Biochemist: The target is an Lrp/AsnC family transcriptional regulator from a Candidatus Bathyarchaeota archaeon: MVHAFILVKSAPGKDKAVEGEVSKVKGVKETHPVTGPYDLVAIVEVSELKEIGNLVREKIRVIDGVIETLTLICVSC

The starting binder is a nanobody, numbered sequentially along its chain: QVQLQESGGGLVQAGGSLRLSCAASRSDISIYKVNWYRQPPGMQRELVATIFKSGGTYYADSVKGRFTISRDRARNTVYLQMNSLKPEDTGVYYCNAIIDDSRIDEVLDYWGQGTQVTVSS

Computed backbone of the complex, before any changes:
Amino acid sequence: MVHAFILVKSAPGKDKAVEGEVSKVKGVKETHPVTGPYDLVAIVEVSELKEIGNLVREKIRVIDGVIETLTLICVSC
Amino acid sequence: QVQLQESGGGLVQAGGSLRLSCAASRSDISIYKVNWYRQPPGMQRELVATIFKSGGTYYADSVKGRFTISRDRARNTVYLQMNSLKPEDTGVYYCNAIIDDSRIDEVLDYWGQGTQVTVSS
Repeated sequence: MVHAFILVKSAPGKDKAVEGEVSKVKGVKETHPVTGPYDLVAIVEVSELKEIGNLVREKIRVIDGVIETLTLICVSC
Repeated sequence: QVQLQESGGGLVQAGGSLRLSCAASRSDISIYKVNWYRQPPGMQRELVATIFKSGGTYYADSVKGRFTISRDRARNTVYLQMNSLKPEDTGVYYCNAIIDDSRIDEVLDYWGQGTQVTVSS
């Protein structure tokens, strides 16, 4: 299994809606609102590395209110 | 293939206005959002404004109240109205769209070629 953390930045006033939509994405195991330059961390687990890129592009970045994402691949999970 | 074409850039005096356009080459696509980025001379590209599929908008703090992003669905075109322009608004402006192209069954980022905006003092 491949593990990743997807940091998500939301438009003002969209944090709750974005978290709701991200939490529904297949492969997303947990979501956590966070402080700092990003608003949400999504903990993701998939079978293959290429699925992370597809999930981010096709399922997360398309969500209304998402303005930025950053993908962190877990090297020791 | 989808192509994005920016237009409307040019030279303008400080305090002036410009309207940028971003037109997509096809209408058989689903656009999730359109972003305008700019690249000031010698600096990194930065996000300026976003319009989402819902019609919601986002603006960078540096342009709030001066810039307005809008969409003409009939023309498949997104506009950036830039008012009260300042010299620091100078740069190359790029449109970027996140598009579901059913012909290739993929969601991809598309970028325009950029249009130069120069604001003189």

Structural biologist: Every structure and outcome here comes from comparing computed models of the complex, and none is measured.

Biochemist: The first mutant combines K33F in CDR1, K53N and Y58F in CDR2, and D109E in CDR3. On the target, K33 hydrogen-bonds to the V66 backbone, K53 grazes D64, Y58 rests on A11, P12 and I67, and D109 forms a salt bridge with R61. Does it outperform the starting design?

Structural biologist: No, it is predicted to underperform badly, with no reliable binding pose. Phenylalanine cannot make the lysine's hydrogen bond, which may matter, but the mutations can't be judged separately.

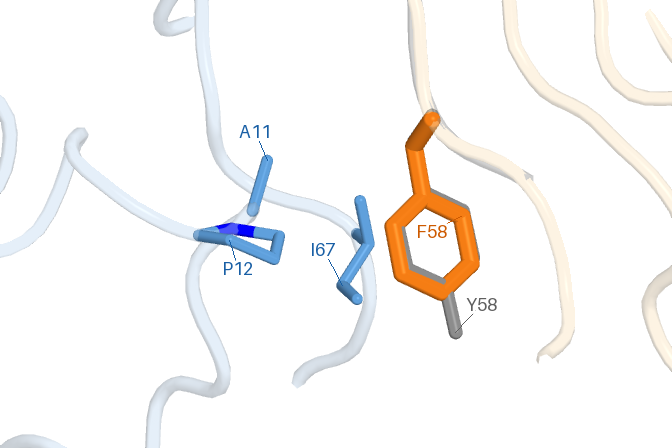
Y58F overlaid on the starting pose by target A11, P12 and I67, with the old side chain gray, the new one orange and target residues blue. Dashes in these pictures mark polar contacts in a single prediction; the text counts only contacts that most of the models share.

Biochemist: D100 in CDR3 has no lasting contact with the target. After D100G, does the binder attach better?

Structural biologist: No, about as before in the model. Glycine makes no contact either, so the aspartate seems dispensable. The starting sequence remains the working design.

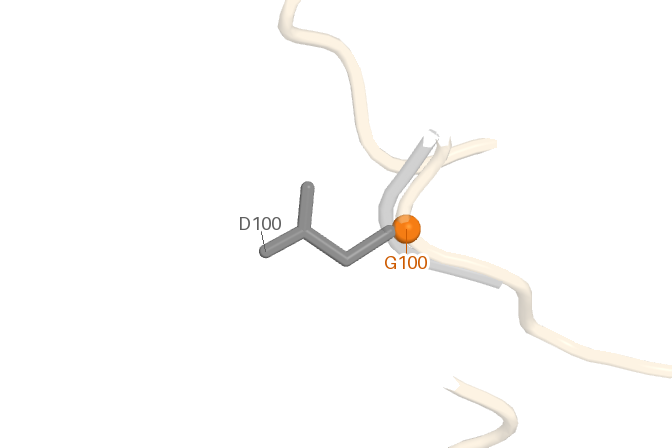
D100G, with no target residue close enough to show.

Biochemist: Take S30D in CDR1 with K53S, D100L and S102L. Only K53 reaches the target, brushing D64. Does this set compromise binding?

Structural biologist: Yes, predicted binding is severely compromised, and no dependable pose emerges. The old contacts don't explain that. Altered loop shapes are one possibility.

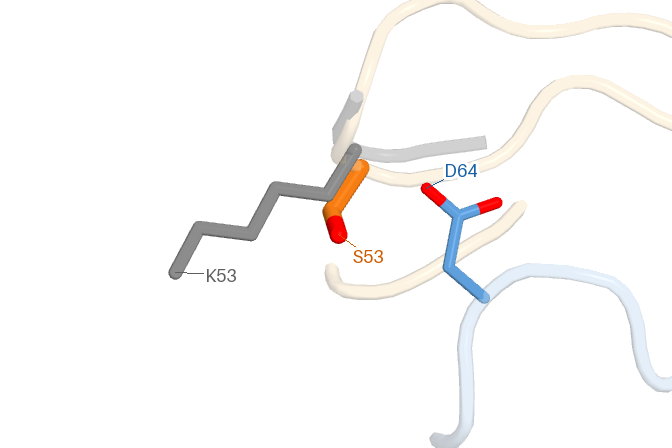
K53S beside target D64.

Biochemist: Y32 in CDR1 lies against target V62. Does Y32H make the nanobody bind better?

Structural biologist: No, it is expected to bind worse. Histidine still lies against V62, so the contact is not simply lost. Its smaller, more polar ring may be a poorer cover for a greasy valine.

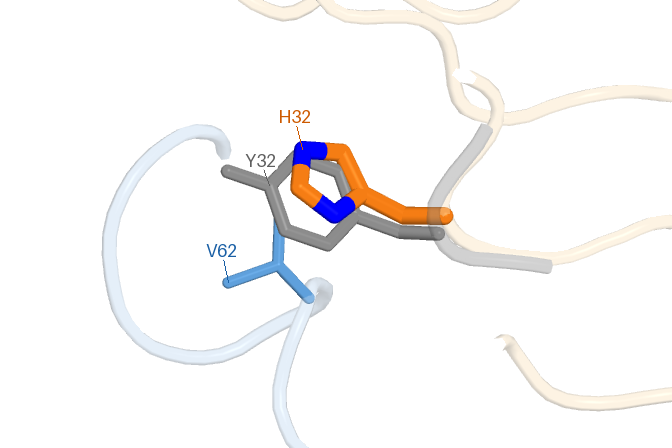
Y32H beside target V62.

Biochemist: I98 in CDR3 just reaches target R61 and V62. Does I98Y outperform the working design?

Structural biologist: Yes, it outperforms in the prediction and becomes the working design. Tyrosine settles against target R57, R61 and V62, although binder D109 loses its salt bridge to R61. A broad ring can lie along arginine side chains and cover a valine, which probably outweighs that loss.

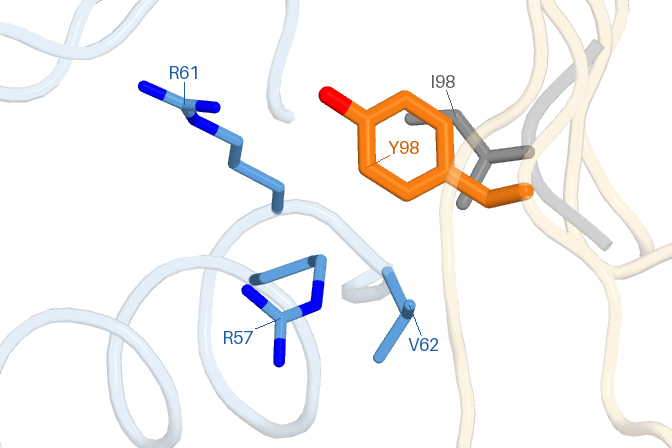
I98Y with target R57, R61 and V62.

Biochemist: Binder Y58 rests on target A11, P12 and I67. Is attachment better after Y58H?

Structural biologist: No, the modelled binder attaches less well. Histidine keeps A11 and I67 but loses P12. Proline rings often stack against aromatic faces, and the larger tyrosine seems to span this nonpolar patch better.

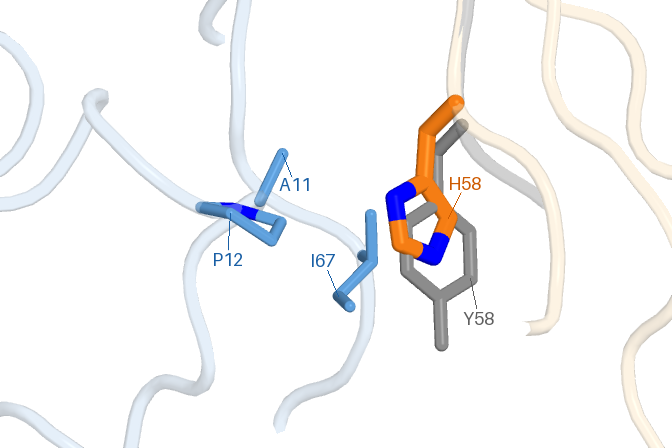
Y58H with target A11, P12 and I67.

Biochemist: Now F52W, Y58W, Y98F and D109L together. F52 in CDR2 lies on target A11 and the stretch from D64 to I67. Y58 covers A11, P12 and I67, Y98 covers R57, R61 and V62, and D109 now only skims R57. Is binding compromised?

Structural biologist: Yes, heavily, by the prediction. W52 gains hydrogen bonds to the target backbone at I63 and V66 but leaves A11, W58 leaves P12, and binder S54 loses its backbone hydrogen bond to target D64. F98 keeps the tyrosine's partners, and L109 skims R57 and R61. The tryptophans may crowd CDR2, though neither is tested alone.

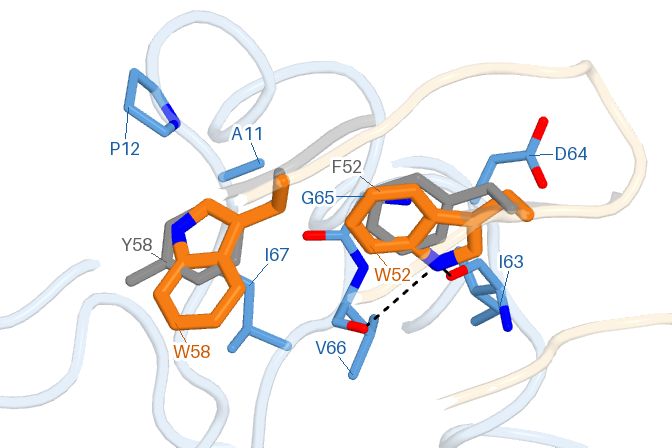
F52W and Y58W with target A11, P12 and I63 through I67.

Biochemist: T50 in CDR2 makes no consistent target contact. Does T50D improve binding?

Structural biologist: No, computed binding is much worse. The aspartate grazes target I67. Binder Y98 gains a hydrogen bond to target R61, while binder V107 loses its backbone hydrogen bond to target R57. I suspect a carboxylate pays dearly for shedding water beside a hydrophobic residue.

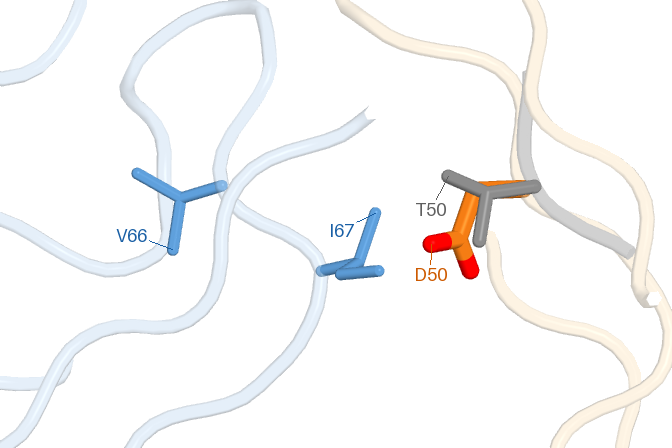
T50D near target V66 and I67.

Biochemist: In the working design, K33 hydrogen-bonds to the target backbone at R61 and V66. Does K33Y outperform it?

Structural biologist: No, it is predicted to underperform by a wide margin, with no convincing pose. Lysine's slim, flexible chain can bring an amino group to several backbone carbonyls at once. A rigid ring probably cannot fit or bond that way.

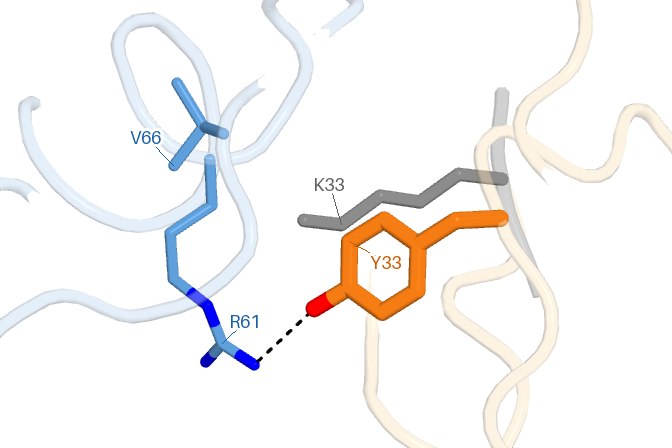
K33Y with target R61 and V66.

Biochemist: Consider K33I, F52W, S54Y and L108Q. K33 makes those backbone bonds, F52 covers target A11 and D64 through I67, S54 hydrogen-bonds to D64 through backbone and side chain, and L108 in CDR3 brushes R57. Does this mutant attach better?

Structural biologist: No, it is expected to attach far less well, and the model finds no trustworthy arrangement. Losing K33 could be enough, judging by K33Y, but the larger rings at 52 and 54 might also disturb the fit.

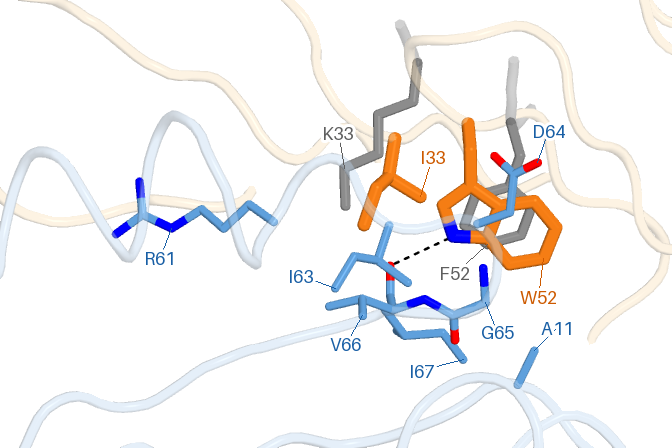
F52W and K33I with target A11, R61 and I63 through I67.

Biochemist: E106 in CDR3 sits near target E58, another negative charge. Does E106R compromise binding?

Structural biologist: It doesn't; it strengthens predicted binding, and this becomes the working design. R106 forms a salt bridge with E58, and binder D109 gains one with target R57. Turning repulsion into attraction likely outweighs the costs: R106 lies near the positive R57, binder F52 slips off target V66, and binder V107 loses its backbone bond to R57.

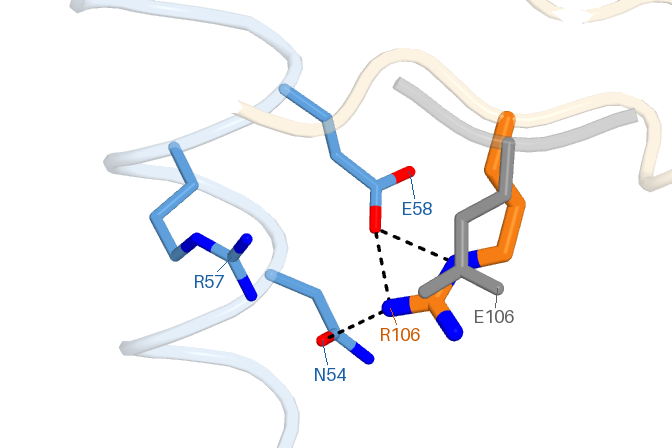
E106R with target N54, R57 and E58.

Biochemist: What about Y32F, Y58R, Y98S and L108V? On the target, Y32 now grazes V62, Y58 covers A11, P12 and I67, Y98 rests on R61 and V62, and L108 skims R57 and E58. Does binding go up?

Structural biologist: No, it falls sharply in the model, which gives no reliable pose. Removing the rings at both 58 and 98 plausibly strips away much of the packing, but the individual effects are unresolved.

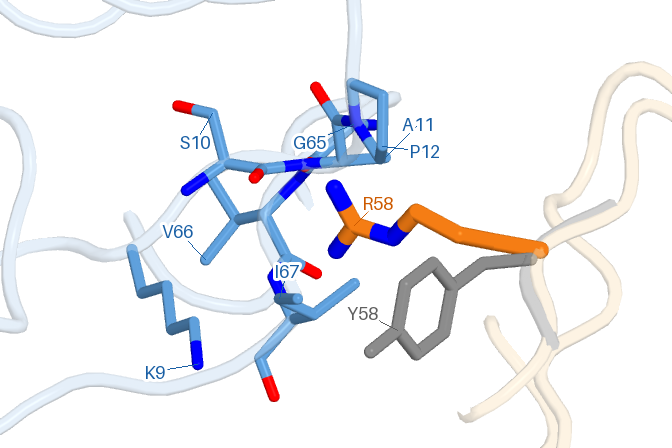
Y58R overlaid on the working design's pose, near target K9 through P12 and G65 through I67.

Biochemist: Next come G56S in CDR2 with D100G, I104T and L108E in CDR3. Only L108 touches the target, lightly, at R57 and E58. Does this outperform the working design?

Structural biologist: Yes, it is computed to outperform, and the whole set is carried forward. S56 grazes target K14, E108 grazes R57, and G100 and T104 make no steady contact. Binder F52 regains V66 but leaves A11 and I67, Y98 regains R57, and V107 recovers its backbone bond to R57, while S54 loses its backbone bond to D64. CDR3 may seat better, but no single mutation earns the credit.

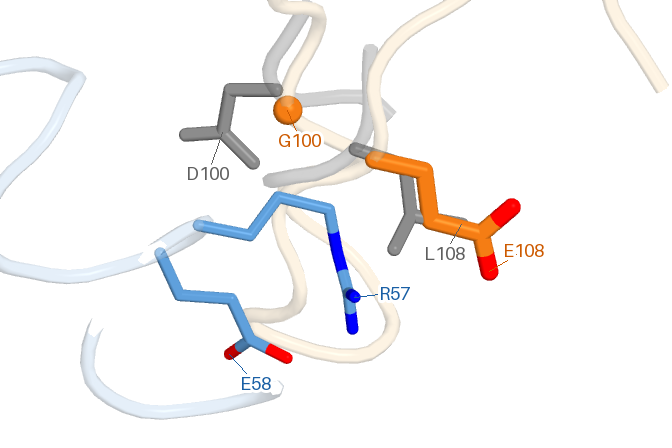
L108E and D100G, with target R57 and E58.

Biochemist: Y58 still covers target A11, P12 and I67. Does the binder attach better after Y58K?

Structural biologist: No, predicted attachment is far poorer, without a credible pose. A flexible, charged chain offers no flat face to this nonpolar patch, which fits the milder loss with histidine.

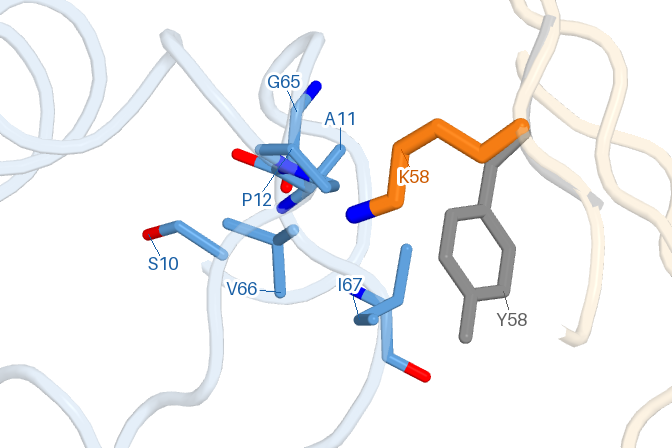
Y58K overlaid on the working design's pose, near target S10 through P12 and G65 through I67.

Biochemist: Binder E108 only brushes target R57. Does E108W compromise binding?

Structural biologist: No, modelled binding is intact, at about the same level. Tryptophan lies against R57, and binder V107 gains a backbone hydrogen bond to target E58. The added contacts bring no clear benefit, suggesting a tolerant position. The working design keeps E108.

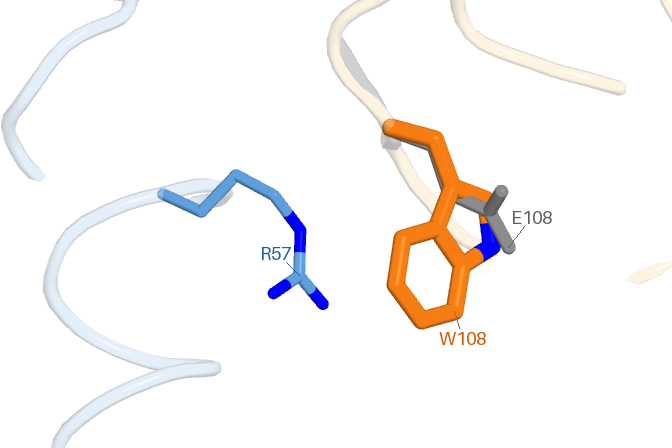
E108W beside target R57.

Biochemist: R103 in CDR3 has no stable target contact. Does R103L make it bind better?

Structural biologist: No, expected binding stays about the same. Leucine doesn't engage the target either, so this side chain probably contributes little. R103 stays.

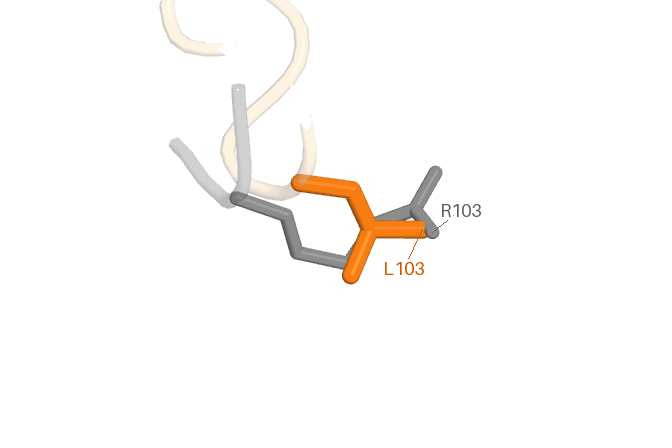
R103L, with no target residue near enough to draw.

Biochemist: Y98 lies against target R57, R61 and V62. Does Y98L outperform the working design?

Structural biologist: No, it underperforms in the prediction. Leucine keeps R61 and V62 but loses R57. Binder K33 loses its bond to the R61 backbone and sits near that arginine's positive charge, and R106 stops packing against target E58. Binder V107 now leans on R57 and S54 regains its backbone bond to D64, apparently without compensating. Like isoleucine, leucine seems too small here.

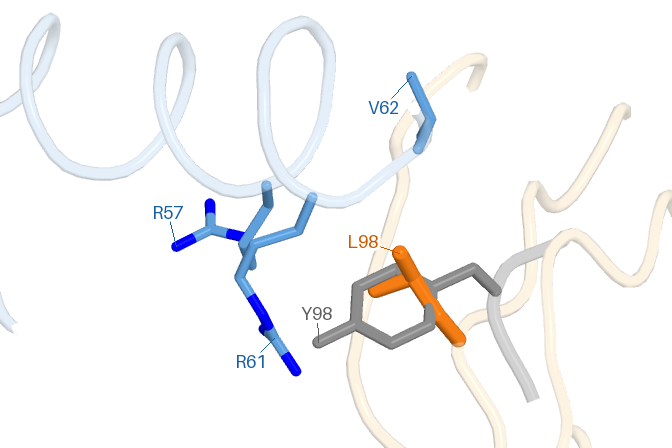
Y98L with target R57, R61 and V62.

Biochemist: And Y98R, replacing that same ring against R57, R61 and V62? Is attachment better?

Structural biologist: No, it is predicted to attach much less well, and no dependable pose appears. Arginine has the reach, but it would put a positive charge beside the target's arginines, so repulsion is the likely cause.

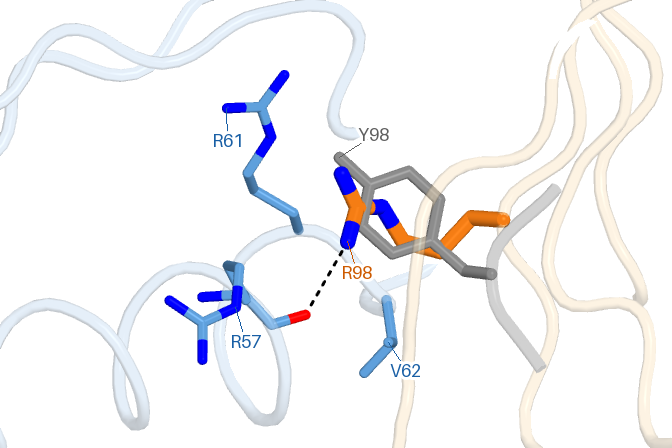
Y98R with target R57, R61 and V62.

Biochemist: Take K53L, Y58F, Y98F and D109E. K53 now has no steady contact, Y58 covers target A11, P12 and I67, Y98 covers R57, R61 and V62, and D109 skims R57. Is binding compromised?

Structural biologist: Yes, computed binding is badly compromised. Both phenylalanines keep the tyrosines' partners, L53 grazes D64, E109 forms a salt bridge with R61, and binder S54 regains its backbone bond to D64. Binder Y32 leaves V62, and R106 loses a hydrogen bond to target N54 while moving away from R57. These mixed changes don't readily explain so large a drop.

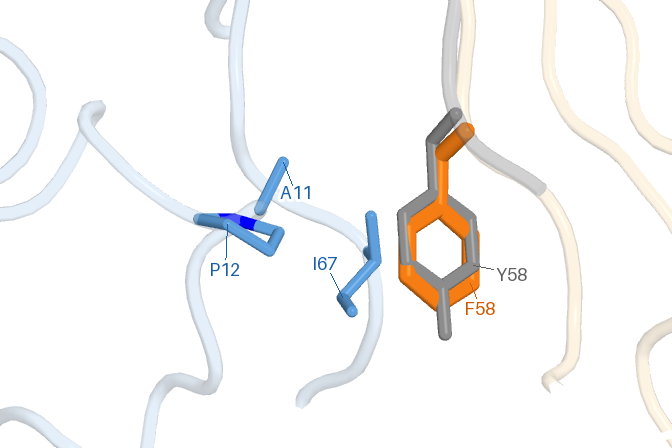
Y58F with target A11, P12 and I67.

Biochemist: Which design comes out best overall?

Structural biologist: The one carrying G56S, I98Y, D100G, I104T, E106R and L108E. It has a confidently modelled interface and is predicted to bind far better than the start: QVQLQESGGGLVQAGGSLRLSCAASRSDISIYKVNWYRQPPGMQRELVATIFKSGSTYYADSVKGRFTISRDRARNTVYLQMNSLKPEDTGVYYCNAYIGDSRTDRVEDYWGQGTQVTVSS

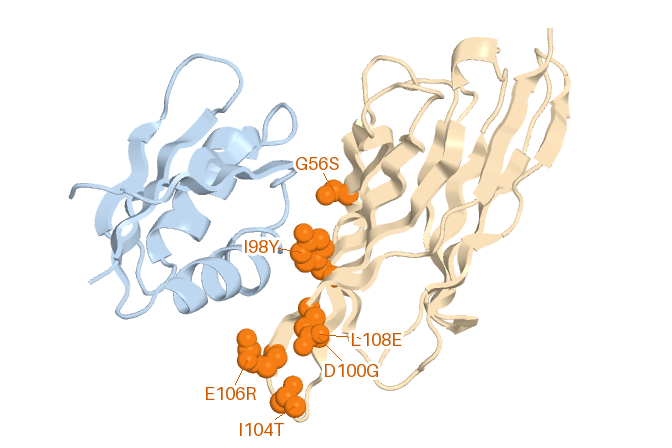
The whole final complex, with the target pale blue, the binder pale orange and side chains that differ from the start as orange spheres.

Biochemist: So what does this target want from a binder?

Structural biologist: The predictions favor aromatic rings on its exposed patches: binder Y58 over target A11, P12 and I67, Y98 across R57, R61 and V62, Y32 on V62, and F52 along D64 to V66. Tyrosine beats every single substitution tried at 32, 58 and 98. Phenylalanine at those positions and tryptophan at 52 or 58 appear only in poorly scoring combinations, so their own effects remain uncertain.

For polar contacts, the models favor lysine at 33 to reach the target backbone at R61 and V66, and arginine at 106 to pair with target E58 and hydrogen-bond to N54. Binder V107 supports these by resting on E58 and bonding to R57 through its backbone. Positions 100, 103 and 108 tolerate the single changes tried.

The predictions argue against a bulky ring at 33, an acid at 50 or 106, a positive charge at 58 or 98, and smaller side chains in place of the tyrosines.